Mutational analysis of a minibinder against a thioredoxin-like protein

The target was a thioredoxin-like fold domain-containing protein from the DPANN group.

Target sequence: MKVKIFTKDECPNCPQAKDIGEKLETEGHNIEYYNISTIDGLTESSFYRIMSTPSILITEDDNKERNAWRSTLPSITEIRKVLAK

Starting minibinder sequence: SNFDDEPFFKKFKNKLLKLSIEELKELQKMLEERLEIYRKQRDSSDEEQERILKKLIEMIREVYEEKAKQ

The two are predicted to dock like this:
């Protein structure tokens, strides 16, 4: 599974999302960071219907969506439960 | 350049090819709404994002039109 973290510049809650990503990386999870101001981030967010930041998405390795938090950040415990399945 | 972005557009198109016509139309509607958000903002940095979104919307239309011929 992959955790995709969507951010932008001038994003008050994006540091919290990046902190979640850093903690999950230390646990050995695959974390991808996307800035929606870049073409890579804009195309990725567009495909997954990400309209705001921060957002967190869990996909299978083939990029099929499994879980998404598009409005408010989840707890890291919520994310860990999905990753354990 | 505008078209140094080709690897990202190709990646996007490959994902679109796996979607149904209904899914493609829903995604197109969402991207049209996203484009309107950028147009209402008066930030000059958004012009590049608008151009990219217009290209993505066009690609979606091309894909579902091709699927509809089959």
């Amino acid at each position: 599974m992959k955790v995709k973290i969507f951010t932008k510049d001038e994003c008050p809650n994006c540091p919290q999302a990046k902190d979640i990503g850093e903690k999950l990386e230390t646990e050995g999870h695959n974390i991808e960071y996307y800035n929606i101001s870049t073409i890579d981030g804009l195309t990725e967010s567009s495909f997954y219907r990400i309209m705001s930041t921060p957002s967190i998405l869990i996909t299978e390795d083939d990029n099929k969506e499994r879980n998404a938090w598009r409005s408010t950040l989840p707890s890291i415990t919520e994310i860990r439960k999905v990753l354990a399945k | 350049s505008n078209f140094d972005d080709e690897p990202f557009f190709k990646k996007f198109k490959n994902k679109l090819l796996k979607l149904s016509i209904e899914e493609l139309k829903e995604l197109q509607k969402m991207l049209e709404e996203r484009l309107e958000i950028y147009r209402k903002q008066r930030d000059s940095s958004d012009e590049e994002q608008e151009r990219i979104l217009k290209k993505l919307i066009e690609m979606i239309r091309e894909v579902y039109e091709e699927k509809a011929k089959q």

All structures and outcomes described here were predicted by computation, and none was measured in an experiment.

The first candidate, M30I+R34Y in binder helix 2, was predicted to bind far more weakly than the starting design, which remained the incumbent. Met30 had rested against target Ser46, Arg49 and Met51, while Arg34 had hydrogen-bonded to target Ser45 and Ser46 and touched Met51. The mutant could not be placed reliably on the target, and the effects of its two mutations could not be separated.

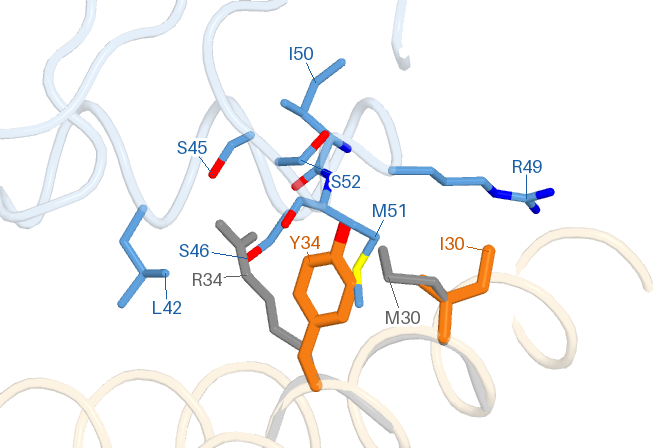
M30I+R34Y overlaid on the earlier pose near target Ser45, Ser46, Arg49 and Met51, with old side chains gray, new ones orange and target residues blue. The close-ups each come from a single predicted structure, whose polar contacts are dashed; only those that persist from model to model count as bonds in the text.

R34L alone was predicted to weaken binding greatly and was discarded. Again, no dependable binding mode emerged. Leucine is shorter than arginine and its side chain cannot form hydrogen bonds, which suggested that the bonds to target Ser45 and Ser46 helped anchor the binder.

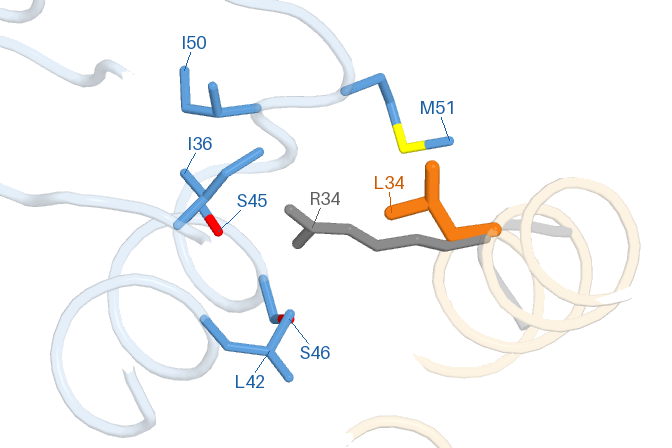
R34L superimposed on the earlier pose, beside target Leu42, Ser45, Ser46 and Met51.

With E48W in helix 3, the binder was predicted to bind more tightly, and this candidate became the incumbent. Glu48 had made no persistent contact, whereas the tryptophan lay against target Ser37, Thr38, Ile39 and Leu42. Its broad ring probably helped by covering the hydrophobic side chains of that patch. Elsewhere, binder Leu16 gained contact with target Phe47, binder Asp5 and Phe9 lost theirs with target Ile39, and binder Lys15 was no longer near target Lys4.

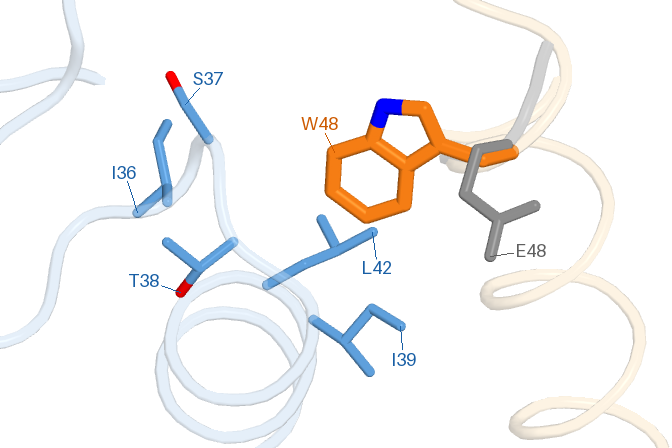
E48W with target Ser37, Thr38, Ile39 and Leu42.

The candidate carrying L56V, further along helix 3, was predicted to bind much more weakly and was not retained. Leu56 had packed against target Thr43, and the mutant had no well-defined position on the target. Valine may have been too short to fill the same space, and its β-branched side chain is also less suited to a helix.

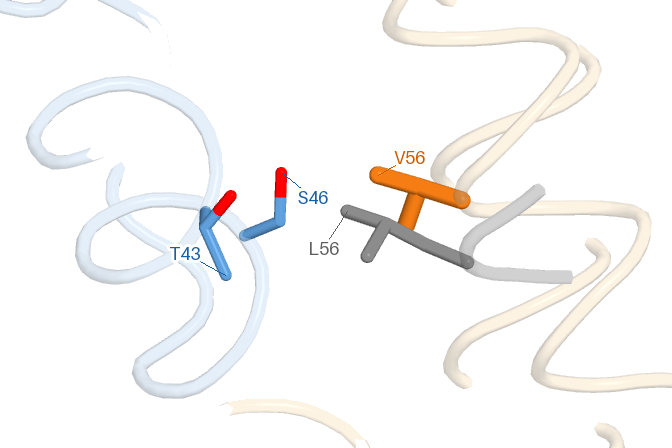
L56V beside target Thr43 and Ser46.

L31R+I52M, in helices 2 and 3, was predicted to weaken binding sharply, so the incumbent stood. Leu31 had contacted target Ser46, and Ile52 had sat against target Ile39 and Leu42. No reliable complex was obtained for the mutant. Either a charge at a formerly nonpolar position or a reshaped hydrophobic contact could have been responsible.

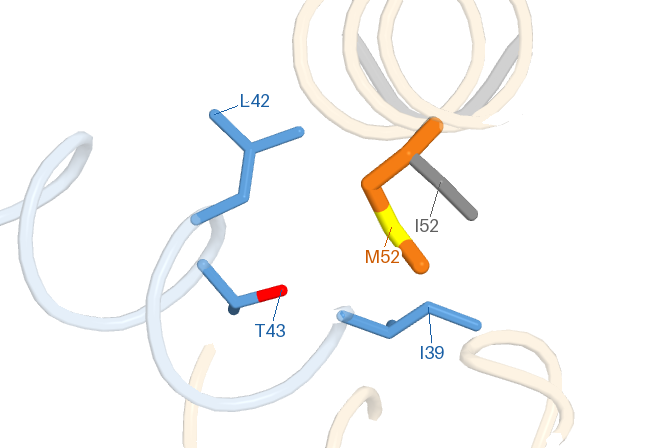
I52M, with the variant placed on the earlier pose, near target Ile39, Leu42 and Thr43.

M30F in helix 2 was predicted to strengthen binding and was carried forward with E48W. In the incumbent, Met30 had touched target Arg49 and Met51; phenylalanine kept these contacts and also reached Ser46. The rigid, flat ring plausibly offered a better surface for the target's methionine and the aliphatic part of its arginine. Binder Lys15 also gained contacts with target Tyr48 and Asn63.

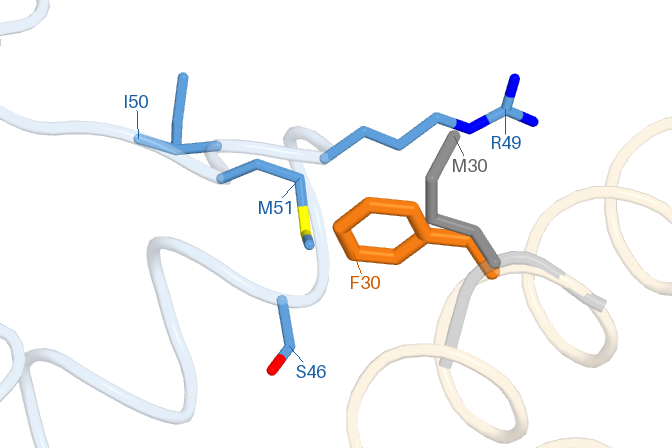
M30F among target Ser46, Arg49, Ile50 and Met51.

The helix 1 candidate F8T+L16A was predicted to bind more tightly, and both mutations entered the incumbent. Phe8 had lain against target Ile39 and Asp40, whereas Thr8 hydrogen-bonded to Asp40 and packed against Thr43. Ala16 only grazed target Phe47, on which Leu16 had rested. Binder Ile37 gained contact with target Met51, binder Leu31 left target Ser46, and binder Lys15 lost target Tyr48 and returned to the vicinity of target Lys4. A hydroxyl is a natural partner for a carboxylate and may explain the gain, but neither mutation was tested alone.

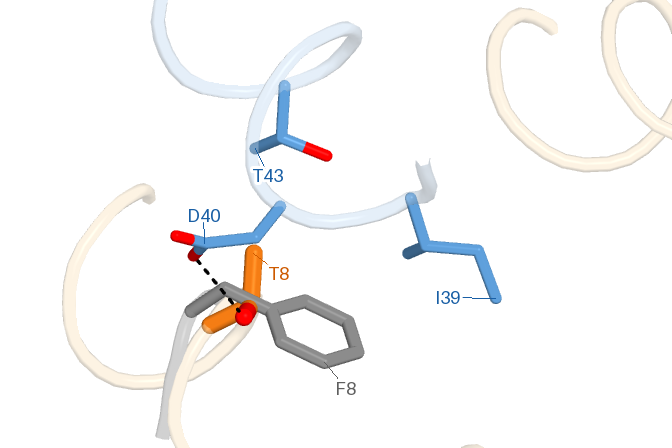
F8T with target Ile39, Asp40 and Thr43.

E26Q in helix 2 left predicted binding about the same and was not adopted. Glu26 had formed a salt bridge with target Arg49, which the neutral glutamine scarcely reached. The ion pair therefore appeared to contribute little, as is common when charged groups remain accessible to water.

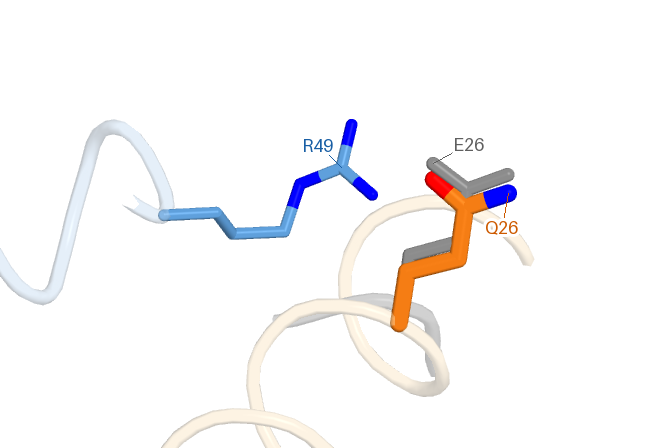
E26Q next to target Arg49.

Together, T8Q+W48V were predicted to weaken binding substantially, and neither was kept. Gln8 touched target Ile39 and Asp40 but lacked the threonine's hydrogen bond. Val48 made only a glancing contact with target Ser37, where tryptophan had covered Ser37, Thr38, Ile39 and Leu42. Binder Glu6 picked up target Ile39, while binder Lys15 moved away from target Lys4 and Asn63. The outcome agreed with the earlier benefit of Trp48, although the lost hydrogen bond may also have mattered.

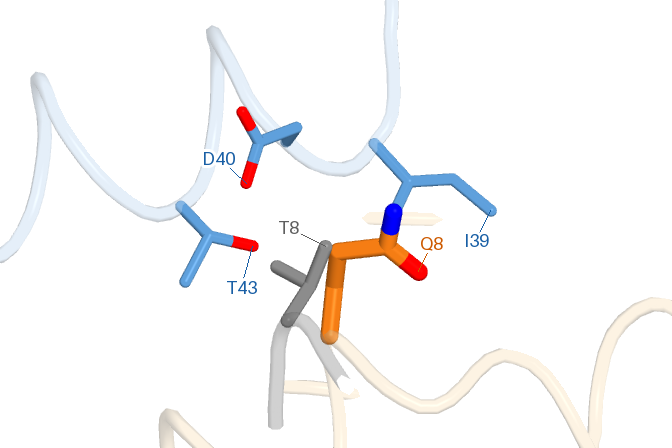
T8Q near target Ile39, Asp40 and Thr43.

The F30K candidate was predicted to bind far more weakly and was rejected. Phe30 had been nestled against target Ser46, Arg49, Ile50 and Met51. The mutant adopted a different pose, in which Lys30 touched target Ile39 and formed a salt bridge with Asp40. A positive charge presumably suited the original site poorly, given its arginine and hydrophobic residues, and the new ion pair did not compensate.

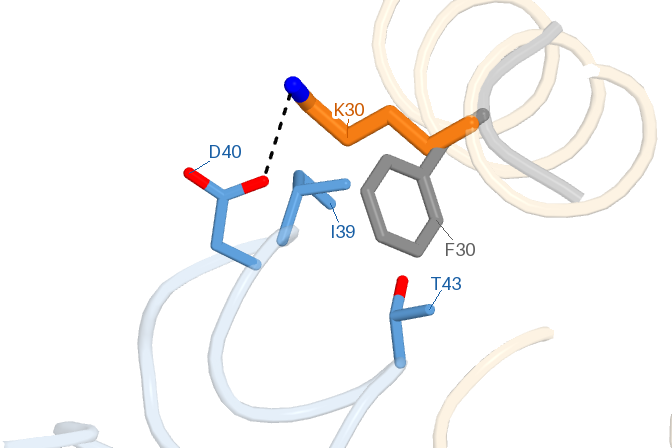
F30K with target Ile39, Asp40 and Thr43, the earlier binder superimposed on the new pose.

With K15M in helix 1, the binder was predicted to bind about as tightly as the incumbent, which was retained. Methionine preserved the contacts with target Phe47 and Asn63. It gave up the salt bridge to target Glu44 but also removed a positive charge from beside target Lys4, and these effects may have cancelled. Binder Lys11, moreover, took over both electrostatic interactions.

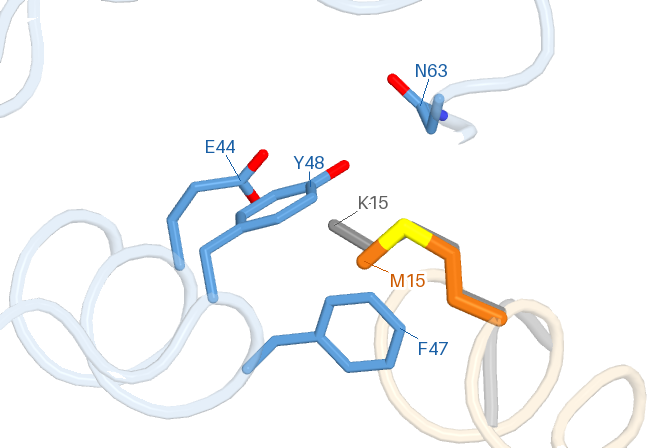
K15M alongside target Glu44, Phe47, Tyr48 and Asn63.

K40A in helix 2 made no appreciable difference to predicted binding and was set aside. Neither lysine nor alanine engaged the target consistently, as expected for a position outside the interface.

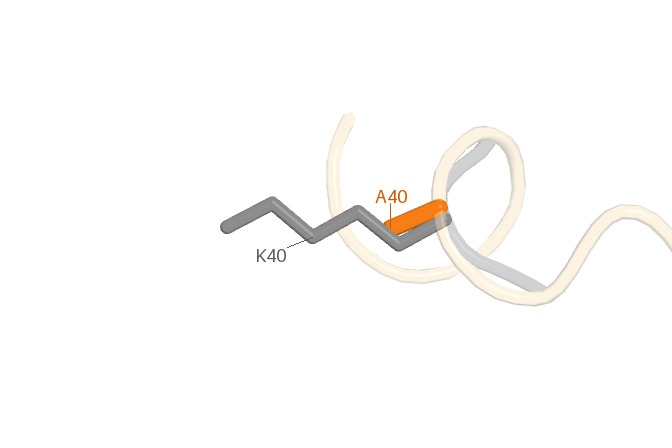
K40A, with no target residue near enough to be shown.

Predicted binding for K11R+K15M, both in helix 1, was essentially unchanged, and the incumbent stayed. Lys11 had lacked a stable partner, whereas Arg11 formed a salt bridge with target Glu44 and a hydrogen bond with Asn63, but also approached target Lys2 and Lys4. Met15 lost the lysine's charge interactions and lay against target Phe47, Tyr48 and Asn63. On this surface of mixed charge, attraction and repulsion may have offset each other.

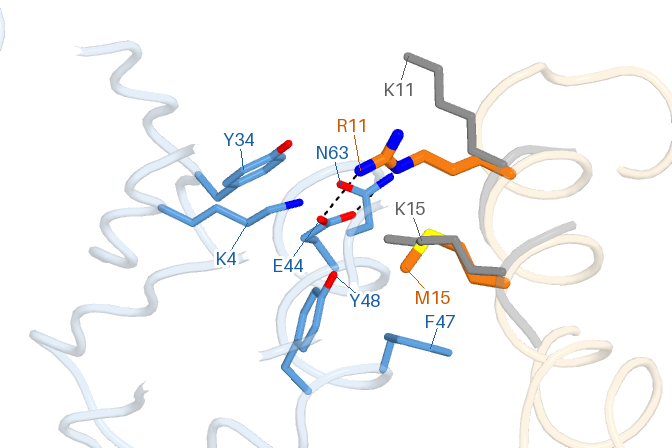
K11R+K15M near target Lys4, Glu44, Phe47, Tyr48 and Asn63.

Y38I in helix 2 was predicted to weaken binding and was dropped. Tyr38 had only brushed target Leu42, and isoleucine made no lasting contact. So small a change in contacts did not readily explain the result.

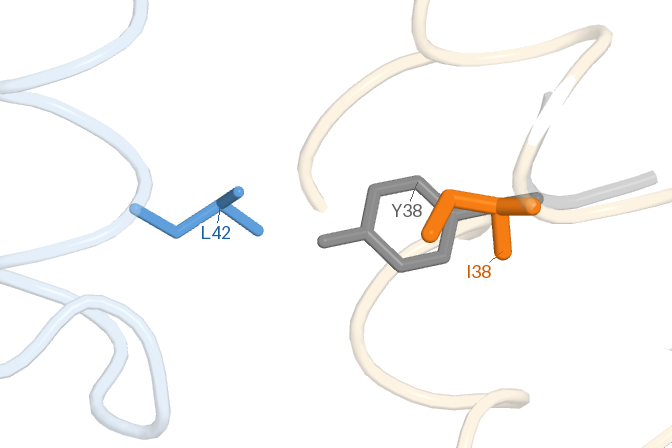
Y38I beside target Leu42.

The binder bearing F30Y was predicted to bind more weakly, and Phe30 was kept. Tyrosine still met target Ser46, Arg49 and Met51, but no longer Ile50. One helical turn away, binder Arg34 lost its hydrogen bonds to target Ser45 and the Leu42 backbone, along with its packing against Leu42. Accommodating the added hydroxyl may thus have disturbed the neighbouring arginine.

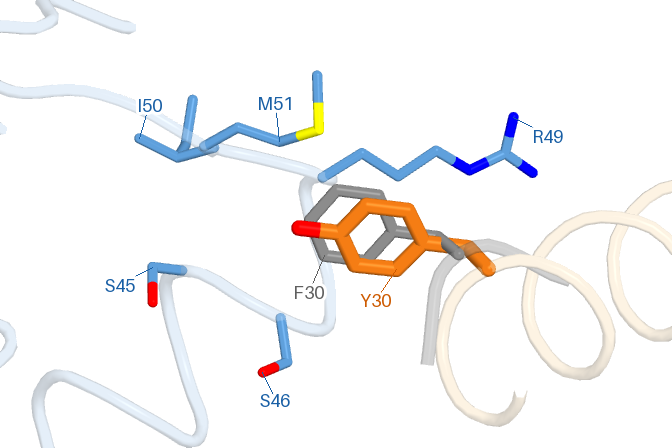
F30Y with target Ser45, Ser46, Arg49, Ile50 and Met51.

I52L in helix 3 was predicted to weaken binding greatly and was not carried forward. Leucine touched target Ile39 and Leu42 just as isoleucine had, so the local contacts did not account for the loss. Further away, binder Thr8 exchanged its hydrogen bond to target Asp40 for contact with Ile39, and binder Lys15 withdrew from target Lys4 and Asn63. The altered branching may have changed how helix 1 sat on the target.

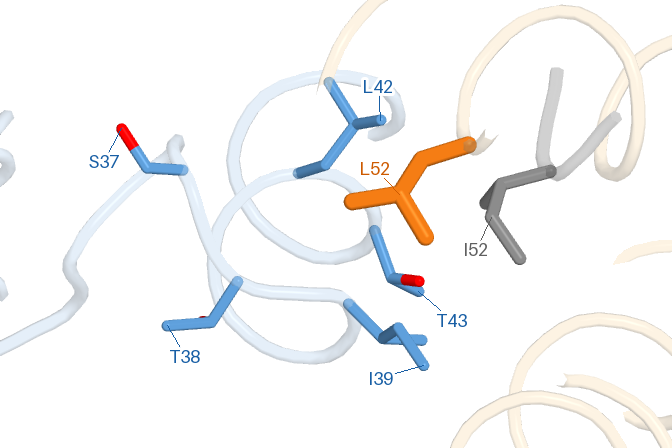
I52L among target Ser37, Thr38, Ile39, Leu42 and Thr43.

For K55R in helix 3, predicted binding was comparable to that of the incumbent, which remained in place. Both side chains were positively charged, and neither held a contact with the target. Binder Tyr38 settled against target Leu42 without evident benefit.

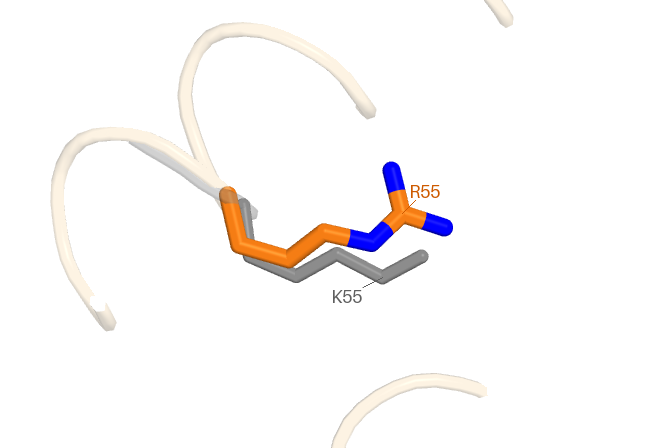
K55R, with no target residue within drawing range.

The F30L+I52M candidate was predicted to bind much more weakly and was discarded. Leu30 retained target Ser46, Arg49 and Met51 but lost Ile50, while Met52 retained target Ile39 but lost Leu42. Binder Thr8 and Lys15 changed as they had with I52L, including loss of the hydrogen bond to target Asp40. A new salt bridge from binder Lys11 to that aspartate, and contact between binder Leu27 and target Ser46, did not make up the difference. Poorer fit at either mutated position could have caused the decline.

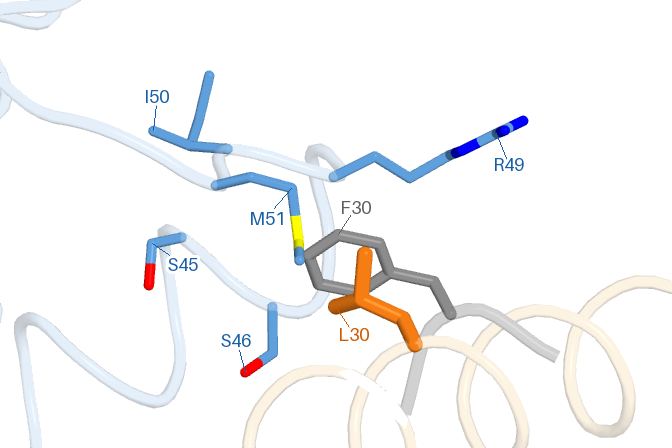
F30L near target Ser45, Ser46, Arg49, Ile50 and Met51.

The best design overall carried F8T+L16A+M30F+E48W. It had a confidently modelled interface and was predicted to bind far more tightly than the starting design.

Final sequence: SNFDDEPTFKKFKNKALKLSIEELKELQKFLEERLEIYRKQRDSSDEWQERILKKLIEMIREVYEEKAKQ

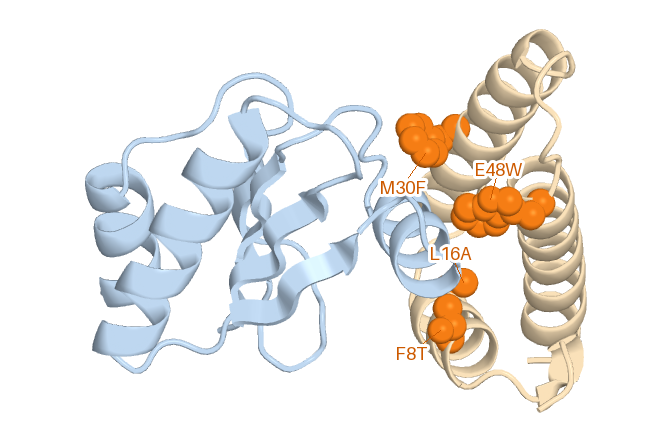
The whole final complex, with the target pale blue, the binder pale orange and the side chains of F8T+L16A+M30F+E48W as orange spheres.

Taken together, the predictions favored a binder that covered two hydrophobic patches on the target and formed hydrogen bonds between them. The patch at target Ile39 and Leu42 was best served by a large aromatic residue, tryptophan, at binder position 48 and by isoleucine at 52. The patch at target Ile50 and Met51, beside Arg49, favored the nonpolar ring of phenylalanine at binder position 30. Between them, binder Arg34 supplied a long hydrogen-bond donor that reached target Ser45, Ser46 and the backbones of Leu42 and Ile50. Leucine was preferred to valine at binder position 56, against target Thr43. Binder Thr8, bonded to target Asp40, was favored in combination with Ala16. Binder Phe12, Leu19 and Leu27 provided nonpolar contacts to target Phe47, although they were never varied.

The predictions disfavored lysine or tyrosine at binder position 30, removal of Arg34, shortening of Leu56, isoleucine in place of Tyr38, and even the conservative exchange of Ile52 for leucine. Mutations of the charged binder residues at positions 11, 15, 26, 40 and 55 were tolerated but offered no predicted gain in binding.